Mutating a minibinder against an HTH hxlR-type domain

This site on the HTH hxlR-type domain-containing protein from Candidatus Verstraetearchaeota archaeon poses a problem of mixed chemistry. Its helices display leucines, valines and a phenylalanine right beside lysines and acidic residues, so a binder has to cover nonpolar surface while leaving nearby charges either paired or open to water.

The target sequence is: MKVSKLVNNATIDILLFISEHGPVRHREISKLVKSRGTLSVVLRELLEDELIARYVDVRGSPVKTYYVVTEKGKHVAKKFVELKELLSS

The starting design is an 89-residue minibinder: DISVEMRQKVLSIIVRTLRKIIRRIKRAIKAGKLKTPEQITRFAQRELKAAFAGAGKYGPEERRARRIARYLLRGLLRRVVRRIIRKLQ

The predicted pose of the binder on its target:
Amino acid sequence: MKVSKLVNNATIDILLFISEHGPVRHREISKLVKSRGTLSVVLRELLEDELIARYVDVRGSPVKTYYVVTEKGKHVAKKFVELKELLSS
Amino acid sequence: DISVEMRQKVLSIIVRTLRKIIRRIKRAIKAGKLKTPEQITRFAQRELKAAFAGAGKYGPEERRARRIARYLLRGLLRRVVRRIIRKLQ
């Protein structure tokens, strides 16, 4: 993840949403951002950094893909909560 | 780019430093020491510079984290200062 994205609003909002509401579907996350390109890049970077994990539920038709926050992601999410509070002060 | 561990270090520095500077700005306004947007802006810039002075006592990893945090804080602090000034007007 590039340094400039560390405090990017989309990255913060997506990680916090997954942390708070996980397991969540891709289309639930897509409501947070205007751009599908931005969503895809952020999710890919969060997955590559192991801040979130992806699971597939094969019990239904069609199969469902979910995202959850990891233990590493929880620590980052906590810092993001603190940062959002400070930026709103 | 940067590791998850480095990101956590950078975020911790940002949150701690931003909280301290915001507290100092608000105290100085309350004490009547800062009255104009220009005074508030200059004070914030001086506080940011002071927060990252004396890098010689830190190891290479901490110095890198501080350099990244200072860079990101310039933008974040500017946003906070704008909000503080708007609330005074």
């Amino acid at each position: 993840m590039k340094v400039s994205k560390l405090v990017n609003n989309a990255t913060i909002d997506i990680l916090l949403f997954i942390s708070e509401h996980g397991p969540v579907r891709h289309r639930e996350i897509s409501k947070l951002v205007k751009s599908r390109g931005t969503l895809s890049v952020v999710l890919r970077e969060l997955l590559e950094d192991e801040l979130i994990a992806r699971y597939v539920d094969v019990r239904g038709s069609p199969v469902k893909t979910y995202y959850v926050v990891t233990e590493k992601g929880k620590h980052v999410a906590k810092k993001f909560v603190e940062l959002k509070e400070l930026l709103s002060s | 780019d940067i590791s998850v561990e480095m990101r956590q270090k950078v975020l911790s520095i940002i949150v701690r430093t931003l909280r301290k500077i915001i507290r100092r700005i608000k105290r100085a306004i309350k004490a009547g020491k800062l009255k104009t947007p220009e005074q508030i802006t200059r004070f914030a810039q001086r506080e940011l510079k002071a927060a990252f002075a004396g890098a010689g006592k830190y190891g290479p990893e901490e110095r890198r984290a501080r350099r990244i945090a200072r860079y990101l804080l310039r933008g974040l602090l500017r946003r906070v200062v704008r909000r503080i000034i708007r609330k005074l007007q």

The binder meets the target mainly through two helices. Helix 1 lies against target L6, D49 and the stretch from K79 to L86, while helix 3 covers target V3, L6, V7 and the end of the chain from L87 to S89. Every structure and binding effect described here is a computer prediction, not a measurement. Each round mutates the best design so far and is compared with it, and all mutations are in the binder.

Round 1 introduces I22F and V80D, and the variant ranks far worse than the start. Binder I22 rests on target L86 and binder V80 on target L87. The variant cannot be placed reliably on the target, so its contacts are unknown. A carboxylate against a leucine is a likely cost, though the larger ring at position 22 may also fit badly. Neither mutation is kept.

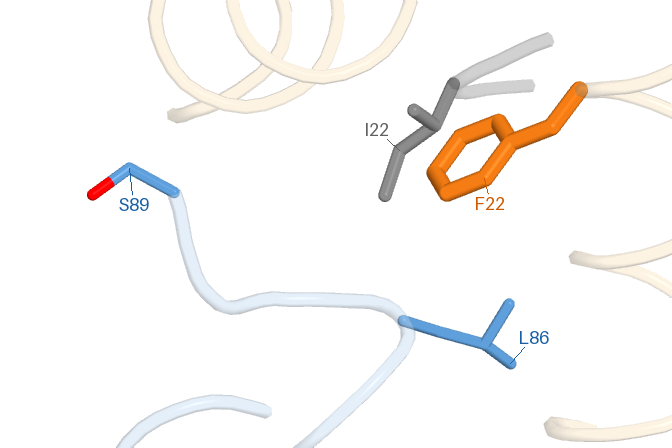
Binder I22F near target L86 and S89, with the old side chain in gray, the new one in orange and target residues in blue. The close-ups each come from a single predicted structure, whose polar contacts are dashed; the text follows the consensus of the predictions, so the two can differ.

Round 2, with R7I and L11N, gives a much poorer predicted binder. In the starting design, binder R7 forms a salt bridge with target D49 and touches M1 and L6, while binder L11 sits among target L6, K79 and F80. No trustworthy complex emerges. A polar amide plausibly suits the leucine's nonpolar niche poorly, but its effect cannot be separated from that of R7I.

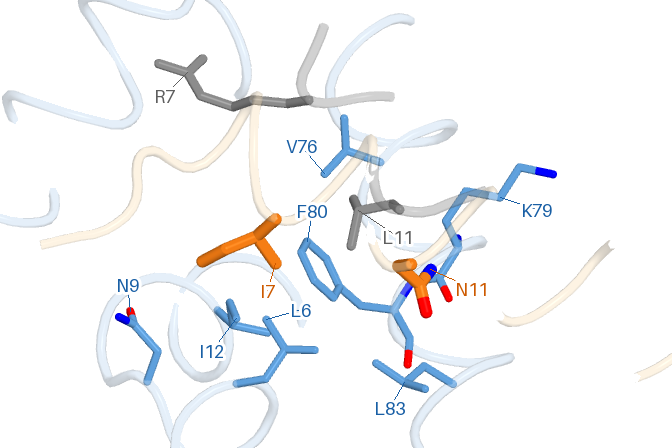
Binder L11N and R7I, with target residues including L6, K79 and F80.

Round 3 pairs V15M with L72M and is predicted to bind far more weakly. Binder V15 lies against target E82 and L83, and binder L72 against target V3, L6 and V7. Methionine keeps both positions nonpolar, yet the binding mode becomes uncertain, which suggests that shape matters at one or both.

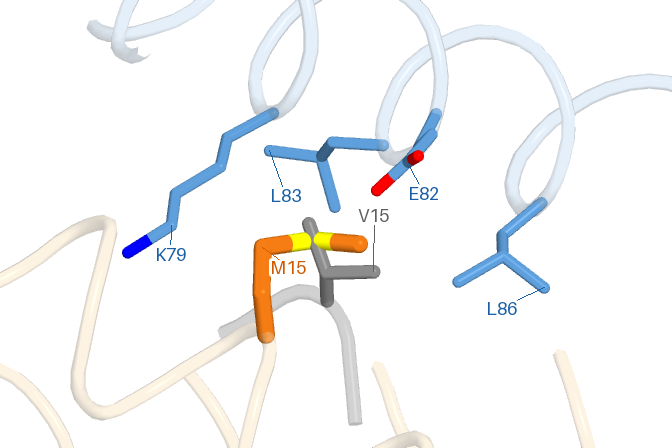
Binder V15M beside target K79, E82, L83 and L86.

Round 4 tries L11K and L72V, which together are far inferior by the score. There is no dependable model of the new contacts. Lysine would bring a positive charge close to target K79 and F80, and valine may be too short to span target V3, L6 and V7. The starting design remains the best so far.

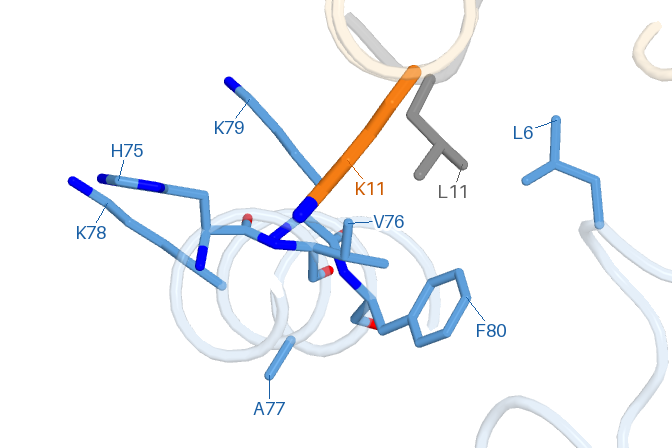
Binder L11K, overlaid on the earlier design's pose, near target L6, V76, K79 and F80.

Round 5 makes Q8L and V15I, and the design is predicted to bind more tightly. Binder Q8 only grazes target K72, H75 and V76, whereas L8 settles against H75 and V76. Binder I15 keeps the valine's contacts with target E82 and L83 and also reaches K79 and L86. Elsewhere, binder D1 gains a hydrogen bond to the backbone of target M1, binder S12 gains one to target K79, and binder V4 meets target L51. Fuller nonpolar packing along helix 1 is a likely reason, although neither mutation can be credited alone. Both are carried forward.

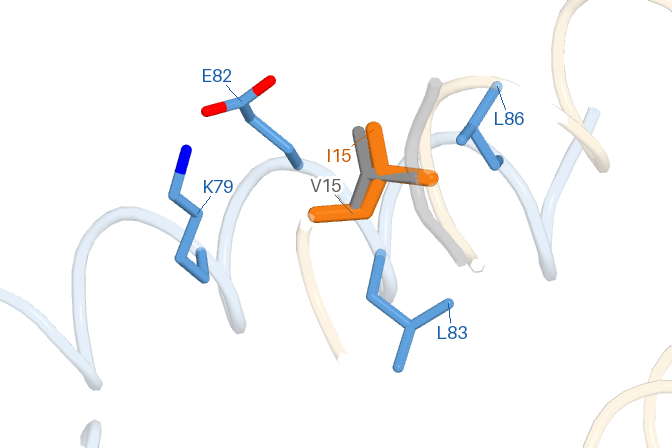
Binder V15I beside target K79, E82, L83 and L86.

Round 6 adds I15D and R19F to that design and ranks far worse. In the best design so far, binder R19 forms a salt bridge with target E82 and leans on L86. The variant's placement is unreliable, but aspartate at position 15 would face target E82 and two leucines, and phenylalanine could not keep the ion pair.

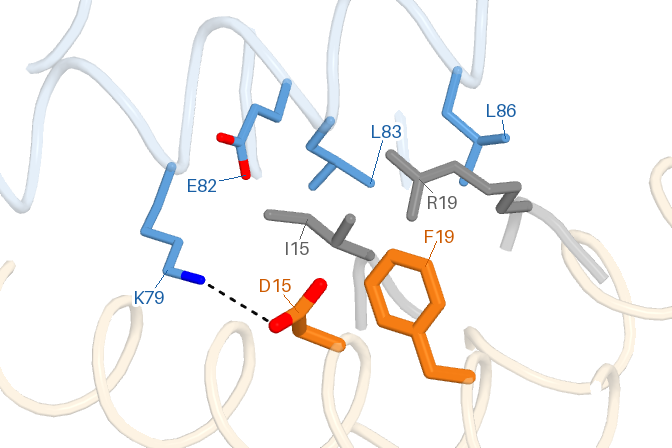
Binder I15D and R19F with target K79, E82, L83 and L86.

Round 7 brings I15Y and L18M, making a much poorer predicted binder. Binder I15 fits among target K79, E82, L83 and L86, and binder L18 also touches L86. With no credible complex to inspect, one can only infer that tyrosine is too bulky for that space or that methionine replaces the leucine poorly.

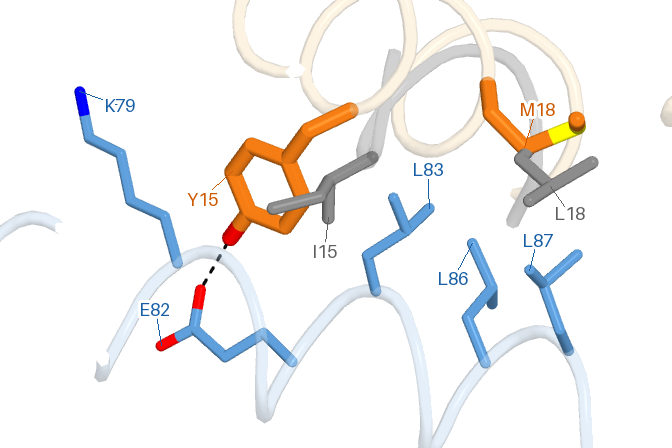
Binder I15Y and L18M with target K79, E82, L83, L86 and L87.

In round 8, I2Y and R19N leave the design far inferior by the score. Binder I2 rests on target V3, while the tyrosine merely brushes target M1. Binder N19 loses the salt bridge to target E82 and hardly reaches L86. The hydrogen bonds from binder D1 and S12 also disappear, as does the contact of binder L72 with target V7, so the interface appears to loosen at both ends.

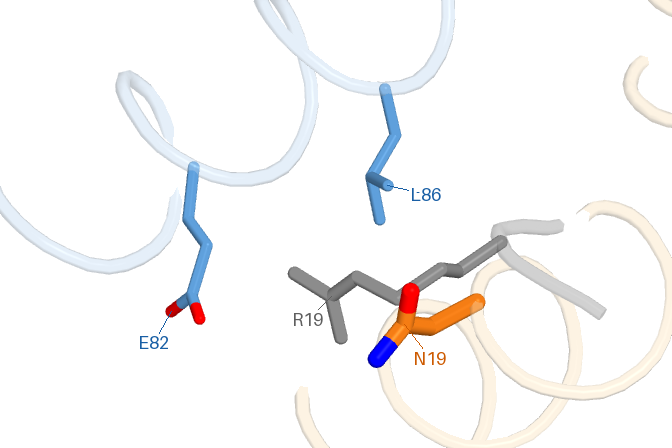
Binder R19N near target E82 and L86.

Round 9 carries V10D and K26D, and predicted binding is far weaker. Binder V10 touches target L6 and binder K26 skims target S89, but neither aspartate holds a steady contact. Binder R7 also comes off target L6, binder V4 leaves target L51, and binder D1 loses its hydrogen bond. Uncovering target L6 is a plausible cause, though K26D may contribute.

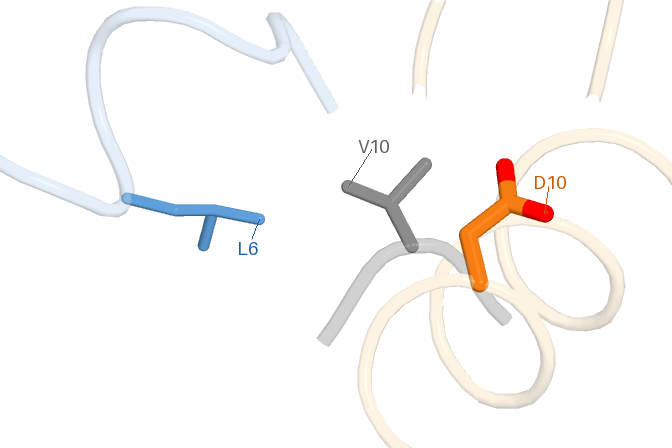
Binder V10D next to target L6.

Round 10 combines D1V with I14L and ranks worse. Valine gives up the hydrogen bond from binder D1 to the backbone of target M1. Binder I14 is marginally in contact with target V7 and L83, and the leucine only with V7. Binder V4 gains contact with target D49, but on helix 3, binder L76 loses target V7 and binder R79 loses a hydrogen bond to target N9. These small losses may add up.

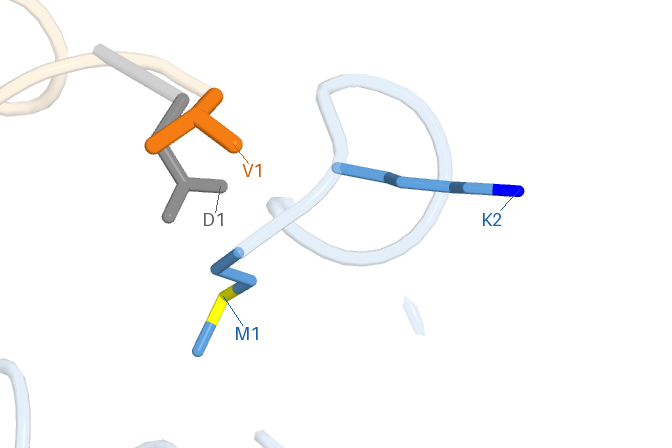
Binder D1V near target M1 and K2.

Round 11 uses R19V and K26P, and the result is a far poorer predicted binder. Its position on the target is unresolved. Valine cannot reproduce the salt bridge from binder R19 to target E82. Binder K26 has little contact to lose, but proline lacks a backbone NH and could distort helix 1.

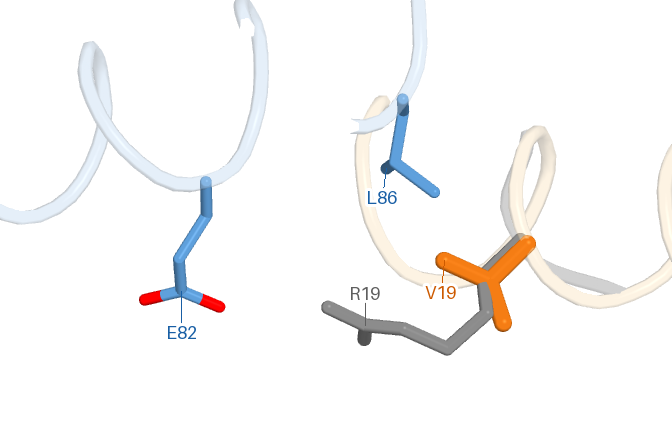
Binder R19V, overlaid on the earlier design's pose, beside target E82 and L86.

Round 12 joins L8W to R19V and ranks far worse. Again no reliable complex is obtained. Tryptophan may be too large for the place binder L8 occupies against target H75 and V76. However, this round and the previous one share R19V, so losing the arginine could account for both.

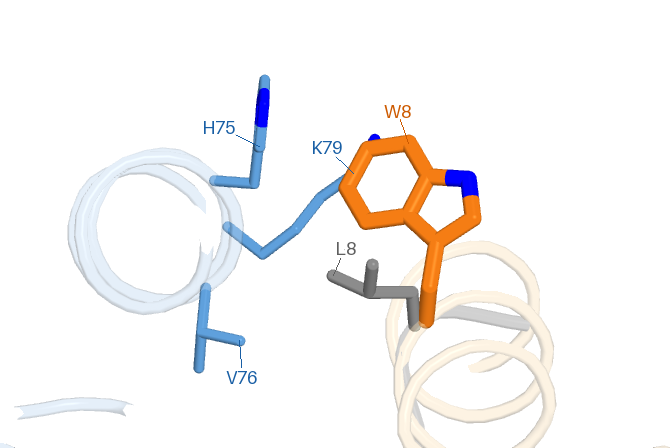
Binder L8W, overlaid on the earlier design's pose, near target H75, V76 and K79.

Round 13 makes R7E and V10A, and the variant is predicted to bind more weakly. Binder R7 touches target L6 and pairs with D49. The glutamate, perhaps repelled by D49, instead lies against target M1, K2 and V3 and hydrogen bonds to the backbone of the latter two. Alanine no longer reaches target L6. Binder V4 shifts from target L51 to M1, binder I2 leaves target V3, and binder D1 loses its hydrogen bond. The new contacts apparently do not repay these losses.

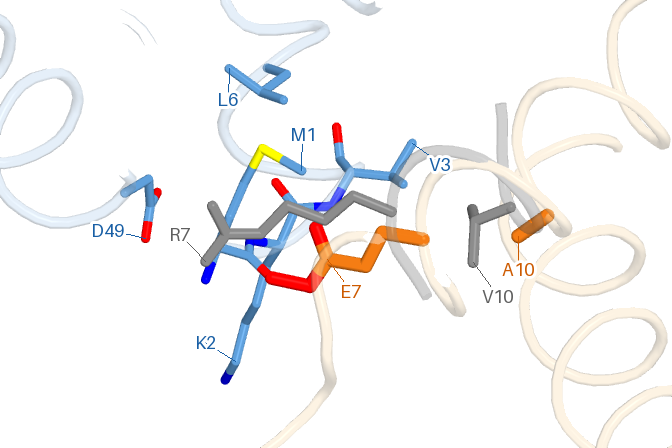
Binder R7E and V10A with target M1, K2, V3, L6 and D49.

Round 14, with L11M and L72Y, is far inferior by the score. Binder M11 retains target L6, K79 and F80 and adds L83. Binder Y72, however, trades the leucine's packing against target V3, L6 and V7 for a glancing touch on K2 and V3. Binder V4 gains target D49, but the hydrogen bonds from binder D1 and S12 and the R19 salt bridge are lost. The contacts point to a poorly fitting tyrosine, without clearing the methionine. The round 5 design is still the best so far.

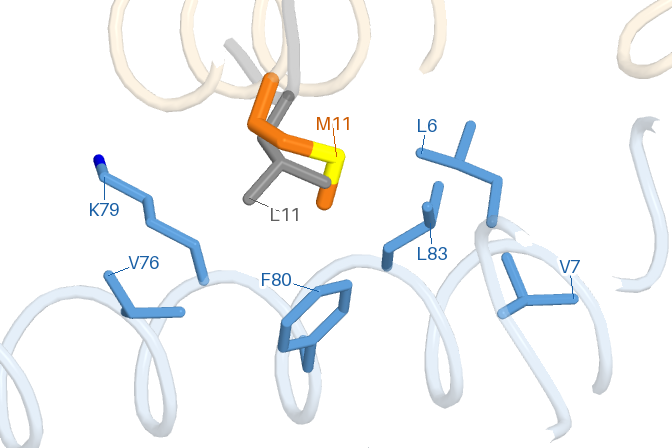
Binder L11M among target residues including L6, K79, F80 and L83.

Round 15 introduces R7Q and A55D, and the design is predicted to bind far more tightly. Binder Q7 replaces the salt bridge to target D49 with a hydrogen bond, stays against target L6 and also touches M1. Binder I2 gains a backbone-to-backbone hydrogen bond with target M1 as binder D1 loses its own bond to that residue. Binder V4 now meets target D49, and binder Y71 meets target V3. The shorter, neutral glutamine may let the target's N-terminus settle closer. Binder position 55 is in a loop with no steady target contact before or after, but an indirect contribution cannot be excluded. Both mutations are carried forward.

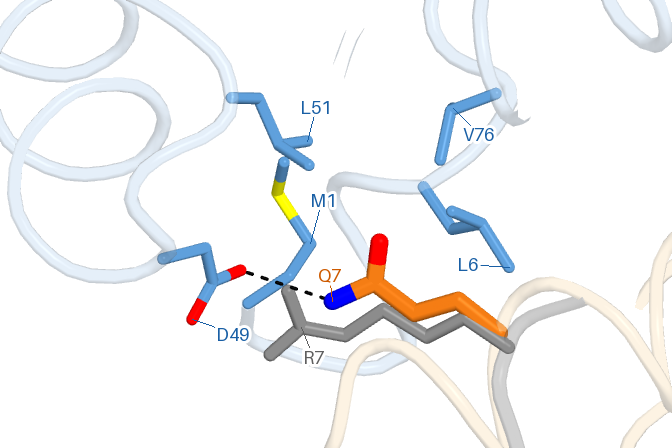
Binder R7Q with target residues including M1, L6 and D49.

Round 16 adds V4D and R79S, and the variant ranks far worse. Binder V4 nestles against target D49, L51 and K72. The aspartate forms a salt bridge with target K72, but loses the other packing and sits close to the like charge of D49. Serine drops the hydrogen bond from binder R79 to target N9, and binder Q7 comes away from target M1. Repulsion and lost contacts probably outweigh the new ion pair, and neither mutation is kept.

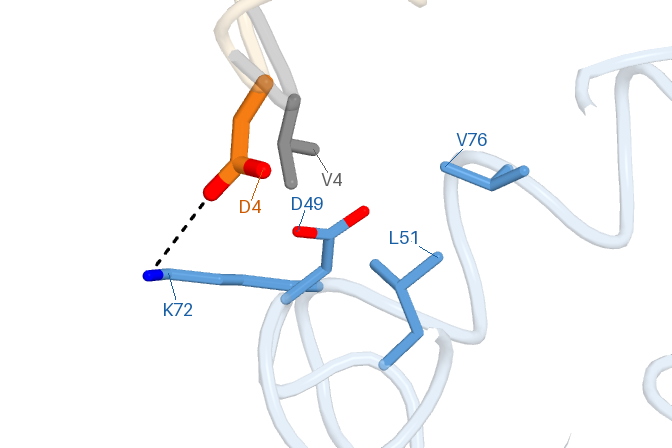
Binder V4D near target D49, L51, K72 and V76.

The best design overall comes from round 15. It carries R7Q, Q8L, V15I and A55D, ranks far better than the start and has a confidently modelled interface.

Its sequence is: DISVEMQLKVLSIIIRTLRKIIRRIKRAIKAGKLKTPEQITRFAQRELKAAFAGDGKYGPEERRARRIARYLLRGLLRRVVRRIIRKLQ

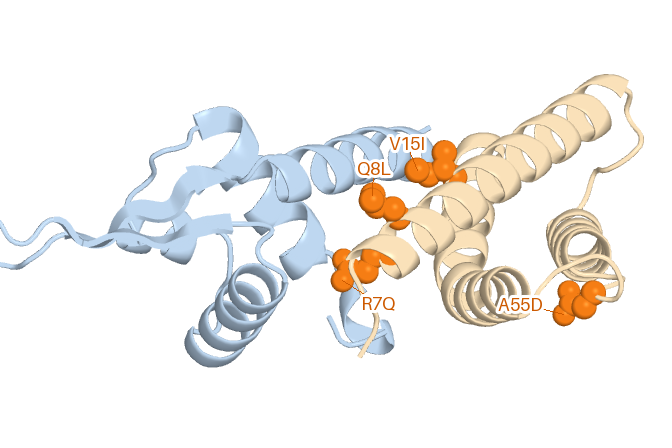
The final complex, with the target in pale blue, the binder in pale orange and the side chains that differ from the start as orange spheres.

Against this target, the predictions favor a core of branched, medium-sized nonpolar side chains. On binder helix 1, that means L8 against target H75 and V76, V10 against target L6, L11 among target L6, K79 and F80, and I15 reaching from target K79 to L86, which binder L18 and I22 also cover. On helix 3, binder L72 spans target V3, L6 and V7, while binder L76 and V80 cover target L87.

Around that core, the favored design places polar partners: binder Q7 for target D49, S12 for target K79, R19 for target E82, R79 for target N9, and R83 and K87 for the target's C-terminal backbone. The predictions disfavor acidic residues at binder packing positions 4, 10, 15 and 80, polar or charged residues at 11, aromatic rings in place of the aliphatic contacts, proline in helix 1 and the loss of R19. Even methionine appears only in variants that rank far worse. Because the mutations come in pairs, these preferences are inferences, but together they favor close nonpolar fit, with a charge only where its neighbors on the target suit it.